# Designing a nanobody against a DUF1877 family protein

The starting design is a 119-residue nanobody, and its target is a DUF1877 family protein from Clostridium.

Target: MNFYIGNSIEQLNVDDKNVELDDEMMEYLYSIKEKIPFVAFFTIDPYSDMVVEKNEISDIISMCDYVVKKQRLNDYDESEDIILAIRELNSLCQNALKQSKKIIVIGD

Starting nanobody: QVQLVESGGGLVQAGGSLRLSCAASGSISSRTAMGWYRQAPGKQRELVAAITYSGFIKYADSVKGRFTISRDNAKNTVYLQMNSLKPGDTAVYYCNLVDLTADDAVDYWGQGTQVTVSS

A model of the two together, with the target as the first chain:
Amino acid sequence: MNFYIGNSIEQLNVDDKNVELDDEMMEYLYSIKEKIPFVAFFTIDPYSDMVVEKNEISDIISMCDYVVKKQRLNDYDESEDIILAIRELNSLCQNALKQSKKIIVIGD
Amino acid sequence: QVQLVESGGGLVQAGGSLRLSCAASGSISSRTAMGWYRQAPGKQRELVAAITYSGFIKYADSVKGRFTISRDNAKNTVYLQMNSLKPGDTAVYYCNLVDLTADDAVDYWGQGTQVTVSS
Repeated sequence: MNFYIGNSIEQLNVDDKNVELDDEMMEYLYSIKEKIPFVAFFTIDPYSDMVVEKNEISDIISMCDYVVKKQRLNDYDESEDIILAIRELNSLCQNALKQSKKIIVIGD
Repeated sequence: QVQLVESGGGLVQAGGSLRLSCAASGSISSRTAMGWYRQAPGKQRELVAAITYSGFIKYADSVKGRFTISRDNAKNTVYLQMNSLKPGDTAVYYCNLVDLTADDAVDYWGQGTQVTVSS
């Protein structure tokens, strides 16, 4: 899945800055999803293109923050690459809110 | 700093209903989620339901369609309506609040309330 800042799928340029969550990252997040109380991320269909609204963006930020903070309490459970991708998604989502824009998800 | 007070547990026959309540004292931010976990003897504590400040809801598969979580942000209170109860729902139910305001994620837990479902 690829995450972009934008308000509509039709206006999206796929070469714009984006965060990619590959299969390894998705497998990790789904393996721990039962431990995560912030759930808007898990409503995204990885095989569809969709628009993520501002309140959903805020919940995804909380999910990312939760995962990173729990990793800090248990530093040896996750790969550096997975944590970096979570931090990049968090930054993208925060920037979308700062720009008063939404997130566009391009599925596989 | 946050205290959680649960109520509403007890003994009920299979097919019956119970409603759990959990009130949080102290200052509760919008960067929180509240929920219910349960633990049966010899088992790990498992999530039953969670609700974020914004109202996003999660249920364990085993309770979907039977349990309903709701939250009153003005009262800092979470409710769990449990319908069509089964003997397998027998457990101690714990209220949880996760607060992301601090540098570390902080979990607060209630003392637990026993729910017993007889057949």

Numbering runs sequentially along each chain, without an antibody scheme. Structures and binding effects come from computation and are plausible guesses, not measurements.

The nanobody's A33, A50, T52, V98 and L100 gather around the target's P37–F38 loop. In CDR2, F56 rests on target A40, N55, E56 and D59, while K58 reaches the loop's backbone. R31 in CDR1 and D107 in CDR3 form salt bridges with target D65 and K70, respectively.

Each design alters the baseline, the best nanobody so far.

## Design 1

What does T to M at position 32 in CDR1 do?

Prediction: Binding diminishes. Either residue only grazes target F38, and a salt bridge appears between binder D104 and target R72, so the contacts leave the loss unexplained.

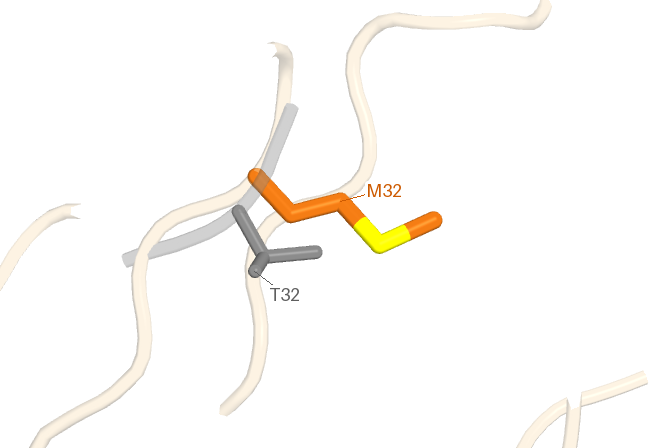
T to M at position 32, with no target residue close enough to draw; close-ups show old side chains gray, new ones orange and target residues blue. These views use one predicted model apiece and draw its polar contacts as dashes; the text goes by what most predictions agree on, which may be fewer bonds.

## Design 2

How does T to W at position 52 in CDR2 fare?

Prediction: A large loss is expected. Threonine sits against target F38, and with tryptophan the model cannot place the nanobody reliably. The double ring probably lacks room.

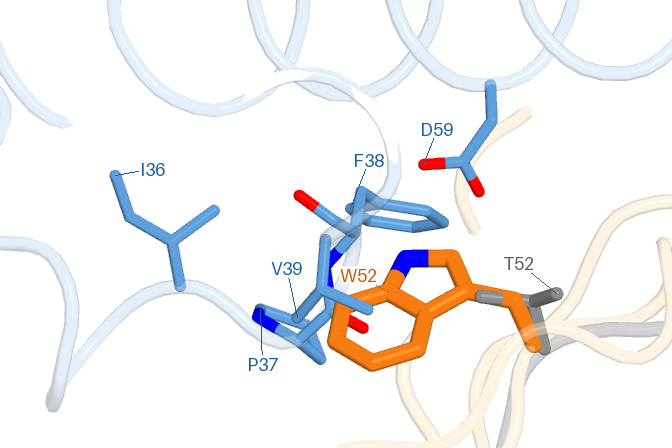
T to W at position 52, laid onto the baseline pose, with target I36–V39 and D59.

## Design 3

What about A to W at position 102 in CDR3?

Prediction: Binding is about unchanged. Both residues hydrogen-bond to target K69 through their backbone, which needs no particular side chain.

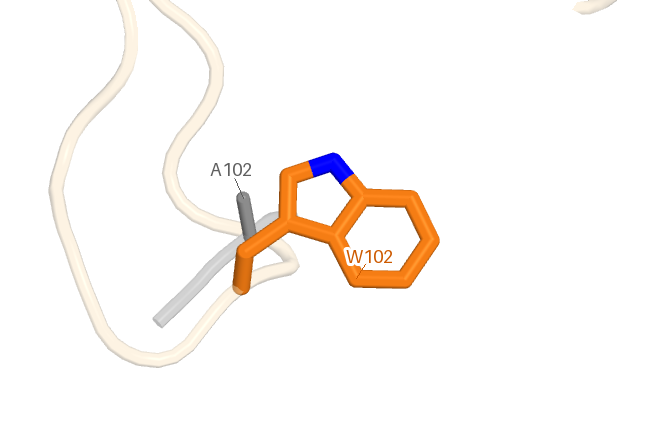
A to W at position 102, with no target residue close enough to draw.

## Design 4

What follows from A to V at position 33 in CDR1?

Prediction: This is predicted to diminish binding. Alanine nestles against target P37 and F38, whereas valine leaves the pose uncertain. The fit may be too close for a branched side chain.

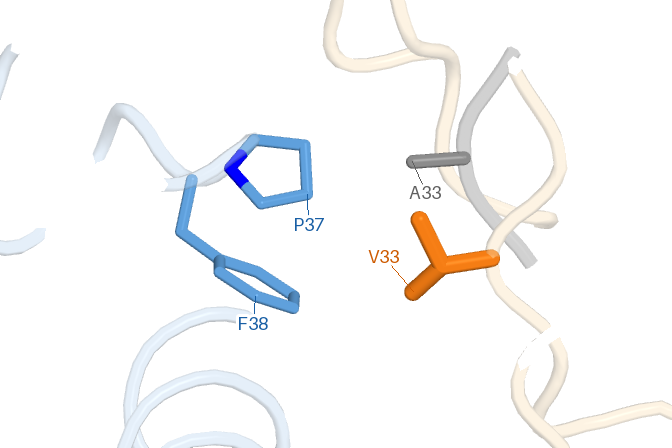
A to V at position 33, beside target P37 and F38.

## Design 5

How does R to Y at position 31 compare?

Prediction: A loss is predicted. Tyrosine contacts target S62 and hydrogen-bonds to D65, but gives up arginine's salt bridge to D65. That charge pair seems worth keeping despite the positive target K69 nearby.

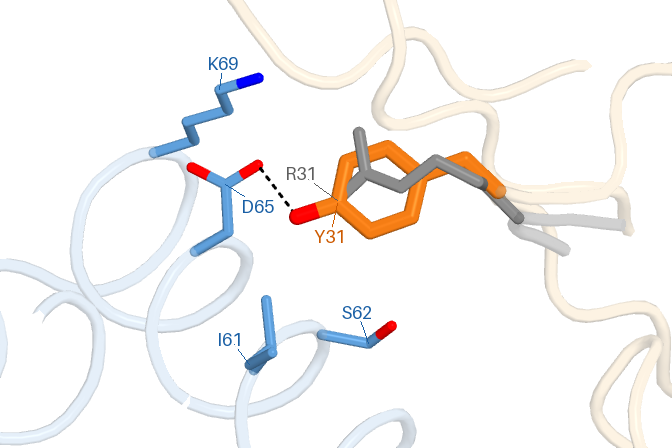
R to Y at position 31, with target I61, S62, D65 and K69.

## Design 6

What does V to D at position 98 in CDR3 bring?

Prediction: Modelled binding falls sharply. Valine lies against target F38 and Y66, and aspartate yields no dependable pose. Burying a charge among these rings is probably costly.

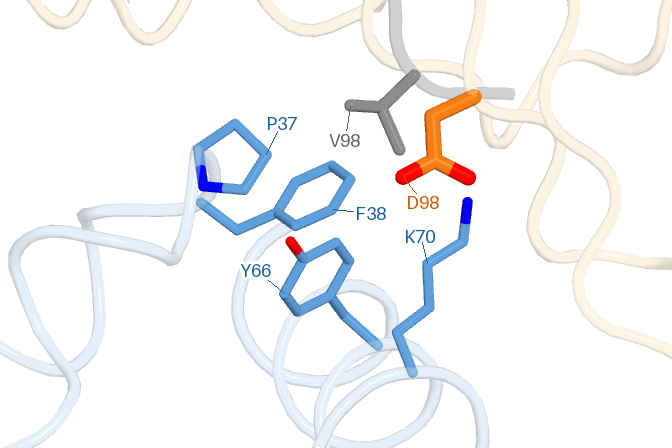
V to D at position 98, with target P37, F38, Y66 and K70.

## Design 7

What happens with T to N at position 52 and D to N at positions 103 and 107?

Prediction: The predicted loss is large, and the pose becomes uncertain. In the baseline, T52 meets target F38, D103 skims K69 and D107 pairs with K70. Removing negative charge near the lysines may hurt, but no substitution is isolated.

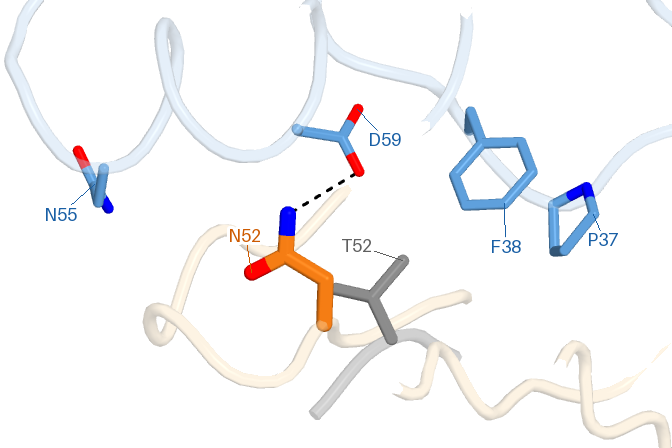
T to N at position 52, with target P37, F38, N55 and D59.

## Design 8

What is the effect of F to H at position 56?

Prediction: Expected binding declines. Histidine retains phenylalanine's contacts with target N55 and D59 but loses A40 and E56. The smaller, more polar ring apparently covers this patch less well.

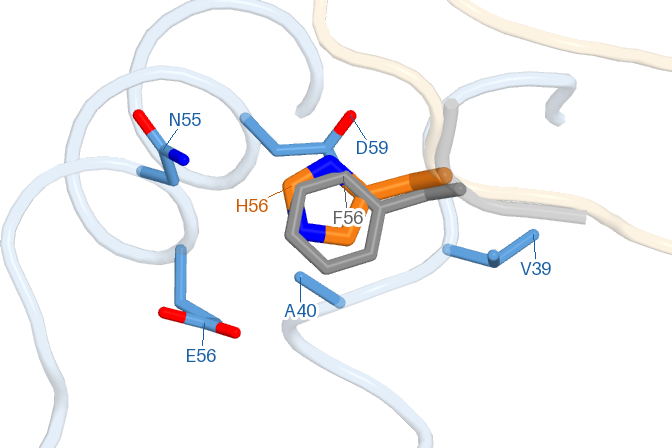
F to H at position 56, with target V39, A40, N55, E56 and D59.

## Design 9

How does K to W at position 58 in CDR2 fare?

Prediction: This is predicted to boost binding. Lysine's hydrogen bonds to the backbone of target K33 and I36 disappear, but tryptophan still lies against E34 and V39, and binder L47 now meets E34. A broad ring may serve better than exposed hydrogen bonds that compete with water. The design becomes the baseline.

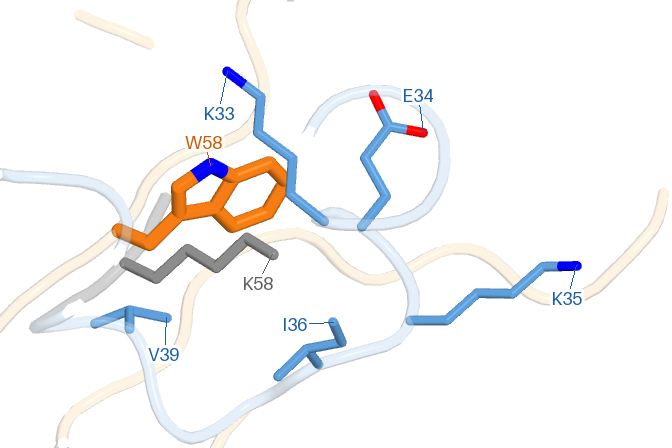
K to W at position 58, with target K33–I36 and V39.

## Design 10

What about R to Y at position 31, S to G at position 54 and W to K at position 58?

Prediction: A steep loss is predicted, with no trustworthy pose. The design gives up R31's bridge to target D65, S54's faint contact with N55 and D59, and W58's packing on E34 and V39. Designs 5 and 9 cast suspicion on positions 31 and 58, while glycine's share is unknown.

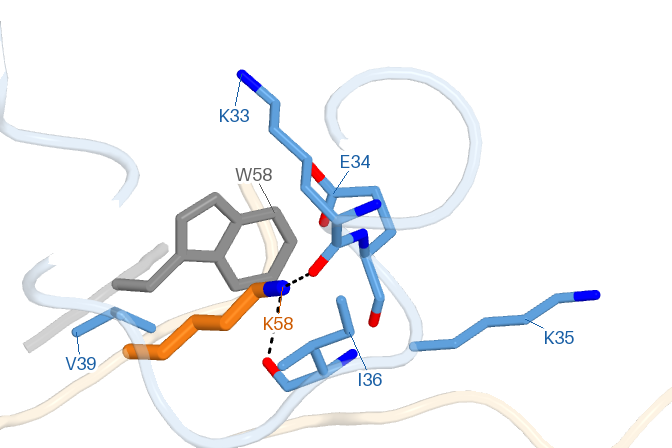
W to K at position 58, with target K33–I36 and V39.

## Design 11

What does T to S at position 32 do?

Prediction: Computed binding holds level. Serine, like threonine, only brushes target F38. The baseline keeps T32.

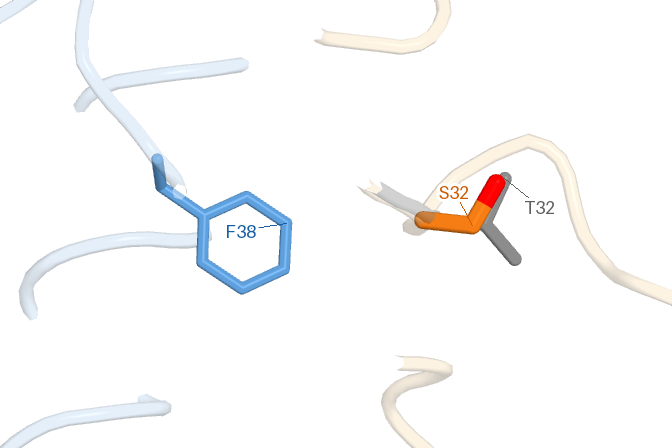
T to S at position 32, beside target F38.

## Design 12

What comes of T to S at position 52, S to Y at position 54 and D to L at position 99?

Prediction: Together they give a predicted gain. S52 keeps the hydrogen bond that threonine makes to target D59 in this baseline, but sheds its packing on F38 and D59. Y54 settles onto target N55 and S58, where serine only skimmed N55 and D59. Position 99 has no lasting contact either way.

Binder L47 loses touch with target E34, and binder A105 with K69. The tyrosine's added surface could help, though the credit cannot be divided. All three substitutions enter the baseline.

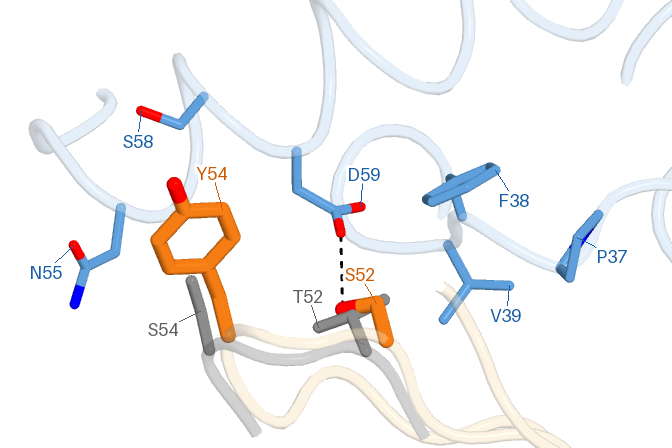
T to S at position 52 and S to Y at position 54, with target P37–V39, N55, S58 and D59.

## Design 13

How do A to I at position 50, S to Y at position 52 and D to Q at position 104 fare?

Prediction: They are predicted to diminish binding greatly, leaving placement uncertain. In the baseline, A50 rests on target P37, S52 bonds to D59 and D104 hardly reaches K69. Crowding at 50 or 52 is plausible, echoing design 2, but is not isolated.

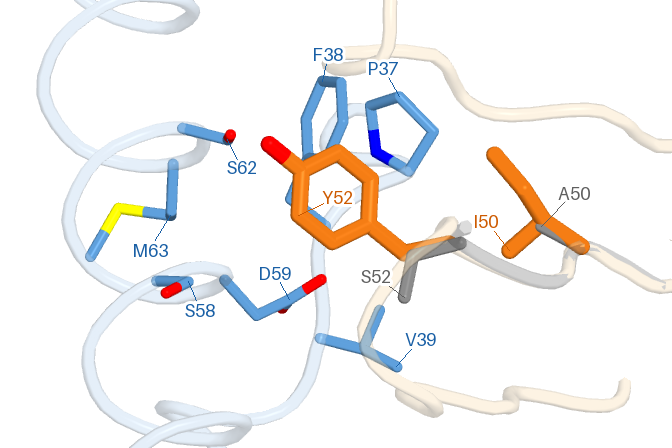
A to I at position 50 and S to Y at position 52, laid onto the baseline pose, with target P37–V39, S58, D59, S62 and M63.

## Design 14

What does T to S at position 32 do on the current baseline?

Prediction: This time there is a predicted gain, and the baseline adopts S32. Contact with target F38 stays marginal and offers no explanation. The contrast with design 11 may reflect the intervening substitutions or variability in the prediction.

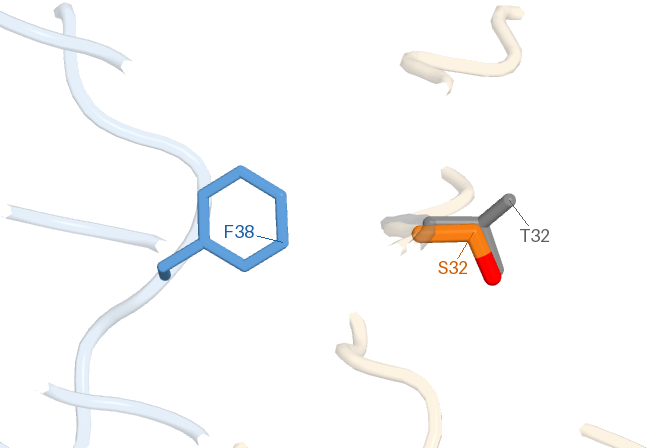
T to S at position 32, next to target F38.

## Design 15

What about A to G at position 105 in CDR3?

Prediction: Little change is expected. Glycine keeps the backbone hydrogen bond to target K70 but loses the packing against it. Binder S52 gains contact with target F38, while binder V98 loses P37. A105 stays.

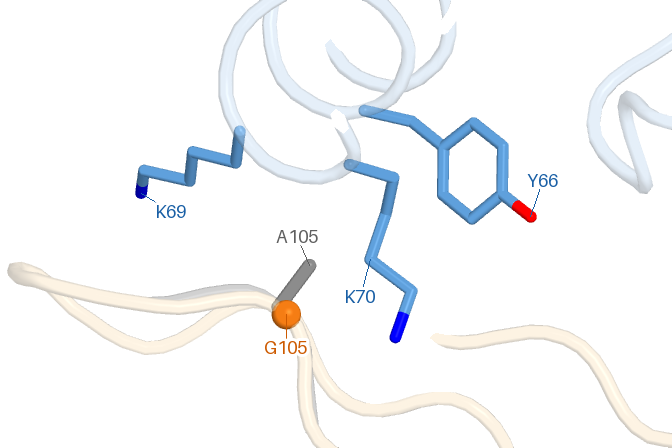
A to G at position 105, with target Y66, K69 and K70.

## Design 16

What follows from A to R at position 33?

Prediction: Modelled binding drops steeply. Arginine still touches target P37 and F38 and adds a hydrogen bond to P37's backbone. However, binder S52 loses its bond to target D59, and binder Y54 leaves N55. The long side chain may push CDR2 out of place.

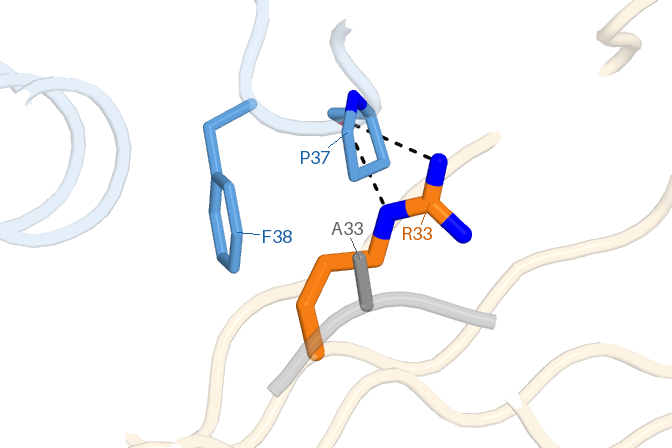
A to R at position 33, beside target P37 and F38.

## Design 17

What happens with R to K at position 31, F to M at position 56 and I to Y at position 57?

Prediction: The combination brings a predicted loss. K31 lacks the bridge to target D65 and only grazes F38 and S62. M56 keeps target A40, E56 and D59 but loses N55. Position 57 remains marginal at target V39, and binder L47 regains target E34. Either lost contact could matter.

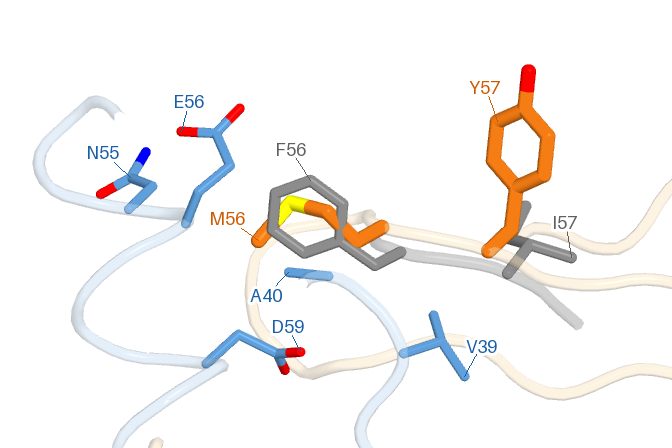
F to M at position 56 and I to Y at position 57, with target V39, A40, N55, E56 and D59.

## The final nanobody

Design 14 is the best overall, with a confident modelled interface and a large predicted gain over the start. It carries S32, S52, Y54, W58 and L99.

Final sequence: QVQLVESGGGLVQAGGSLRLSCAASGSISSRSAMGWYRQAPGKQRELVAAISYYGFIWYADSVKGRFTISRDNAKNTVYLQMNSLKPGDTAVYYCNLVLLTADDAVDYWGQGTQVTVSS

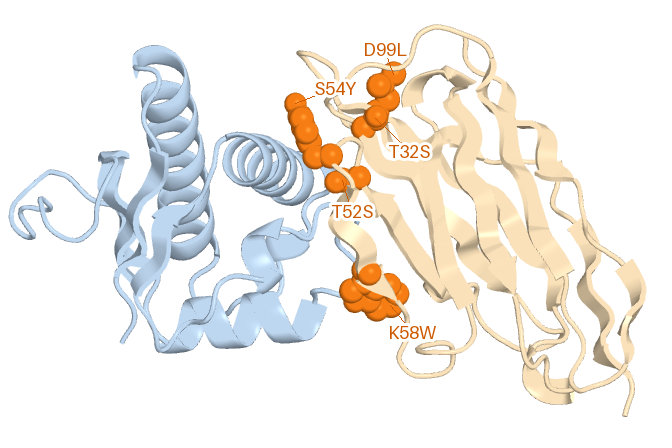
The final complex, with the target pale blue, the binder pale orange and side chains that differ from the start as orange spheres.

## What this target wants

The predictions favor a close fit around target P37 and F38: alanine at binder position 33 and nonpolar V98 and L100, which also meet target Y66. Position 52 suits a small hydroxyl side chain that can bond to target D59.

They also favor aromatic residues along CDR2: F56 over target A40, N55, E56 and D59, and W58 against V39. Y54 on target N55 and S58 is supported only in combination.

Along the target's helix, the preferred designs keep binder R31 paired with D65 and binder D107 with K70. CDR3 holds K69 and K70 through backbone bonds, and positions 102 and 105 tolerate the substitutions tried.

The predictions argue against enlarging positions 33 or 52, placing aspartate at 98, or trading away R31 or F56.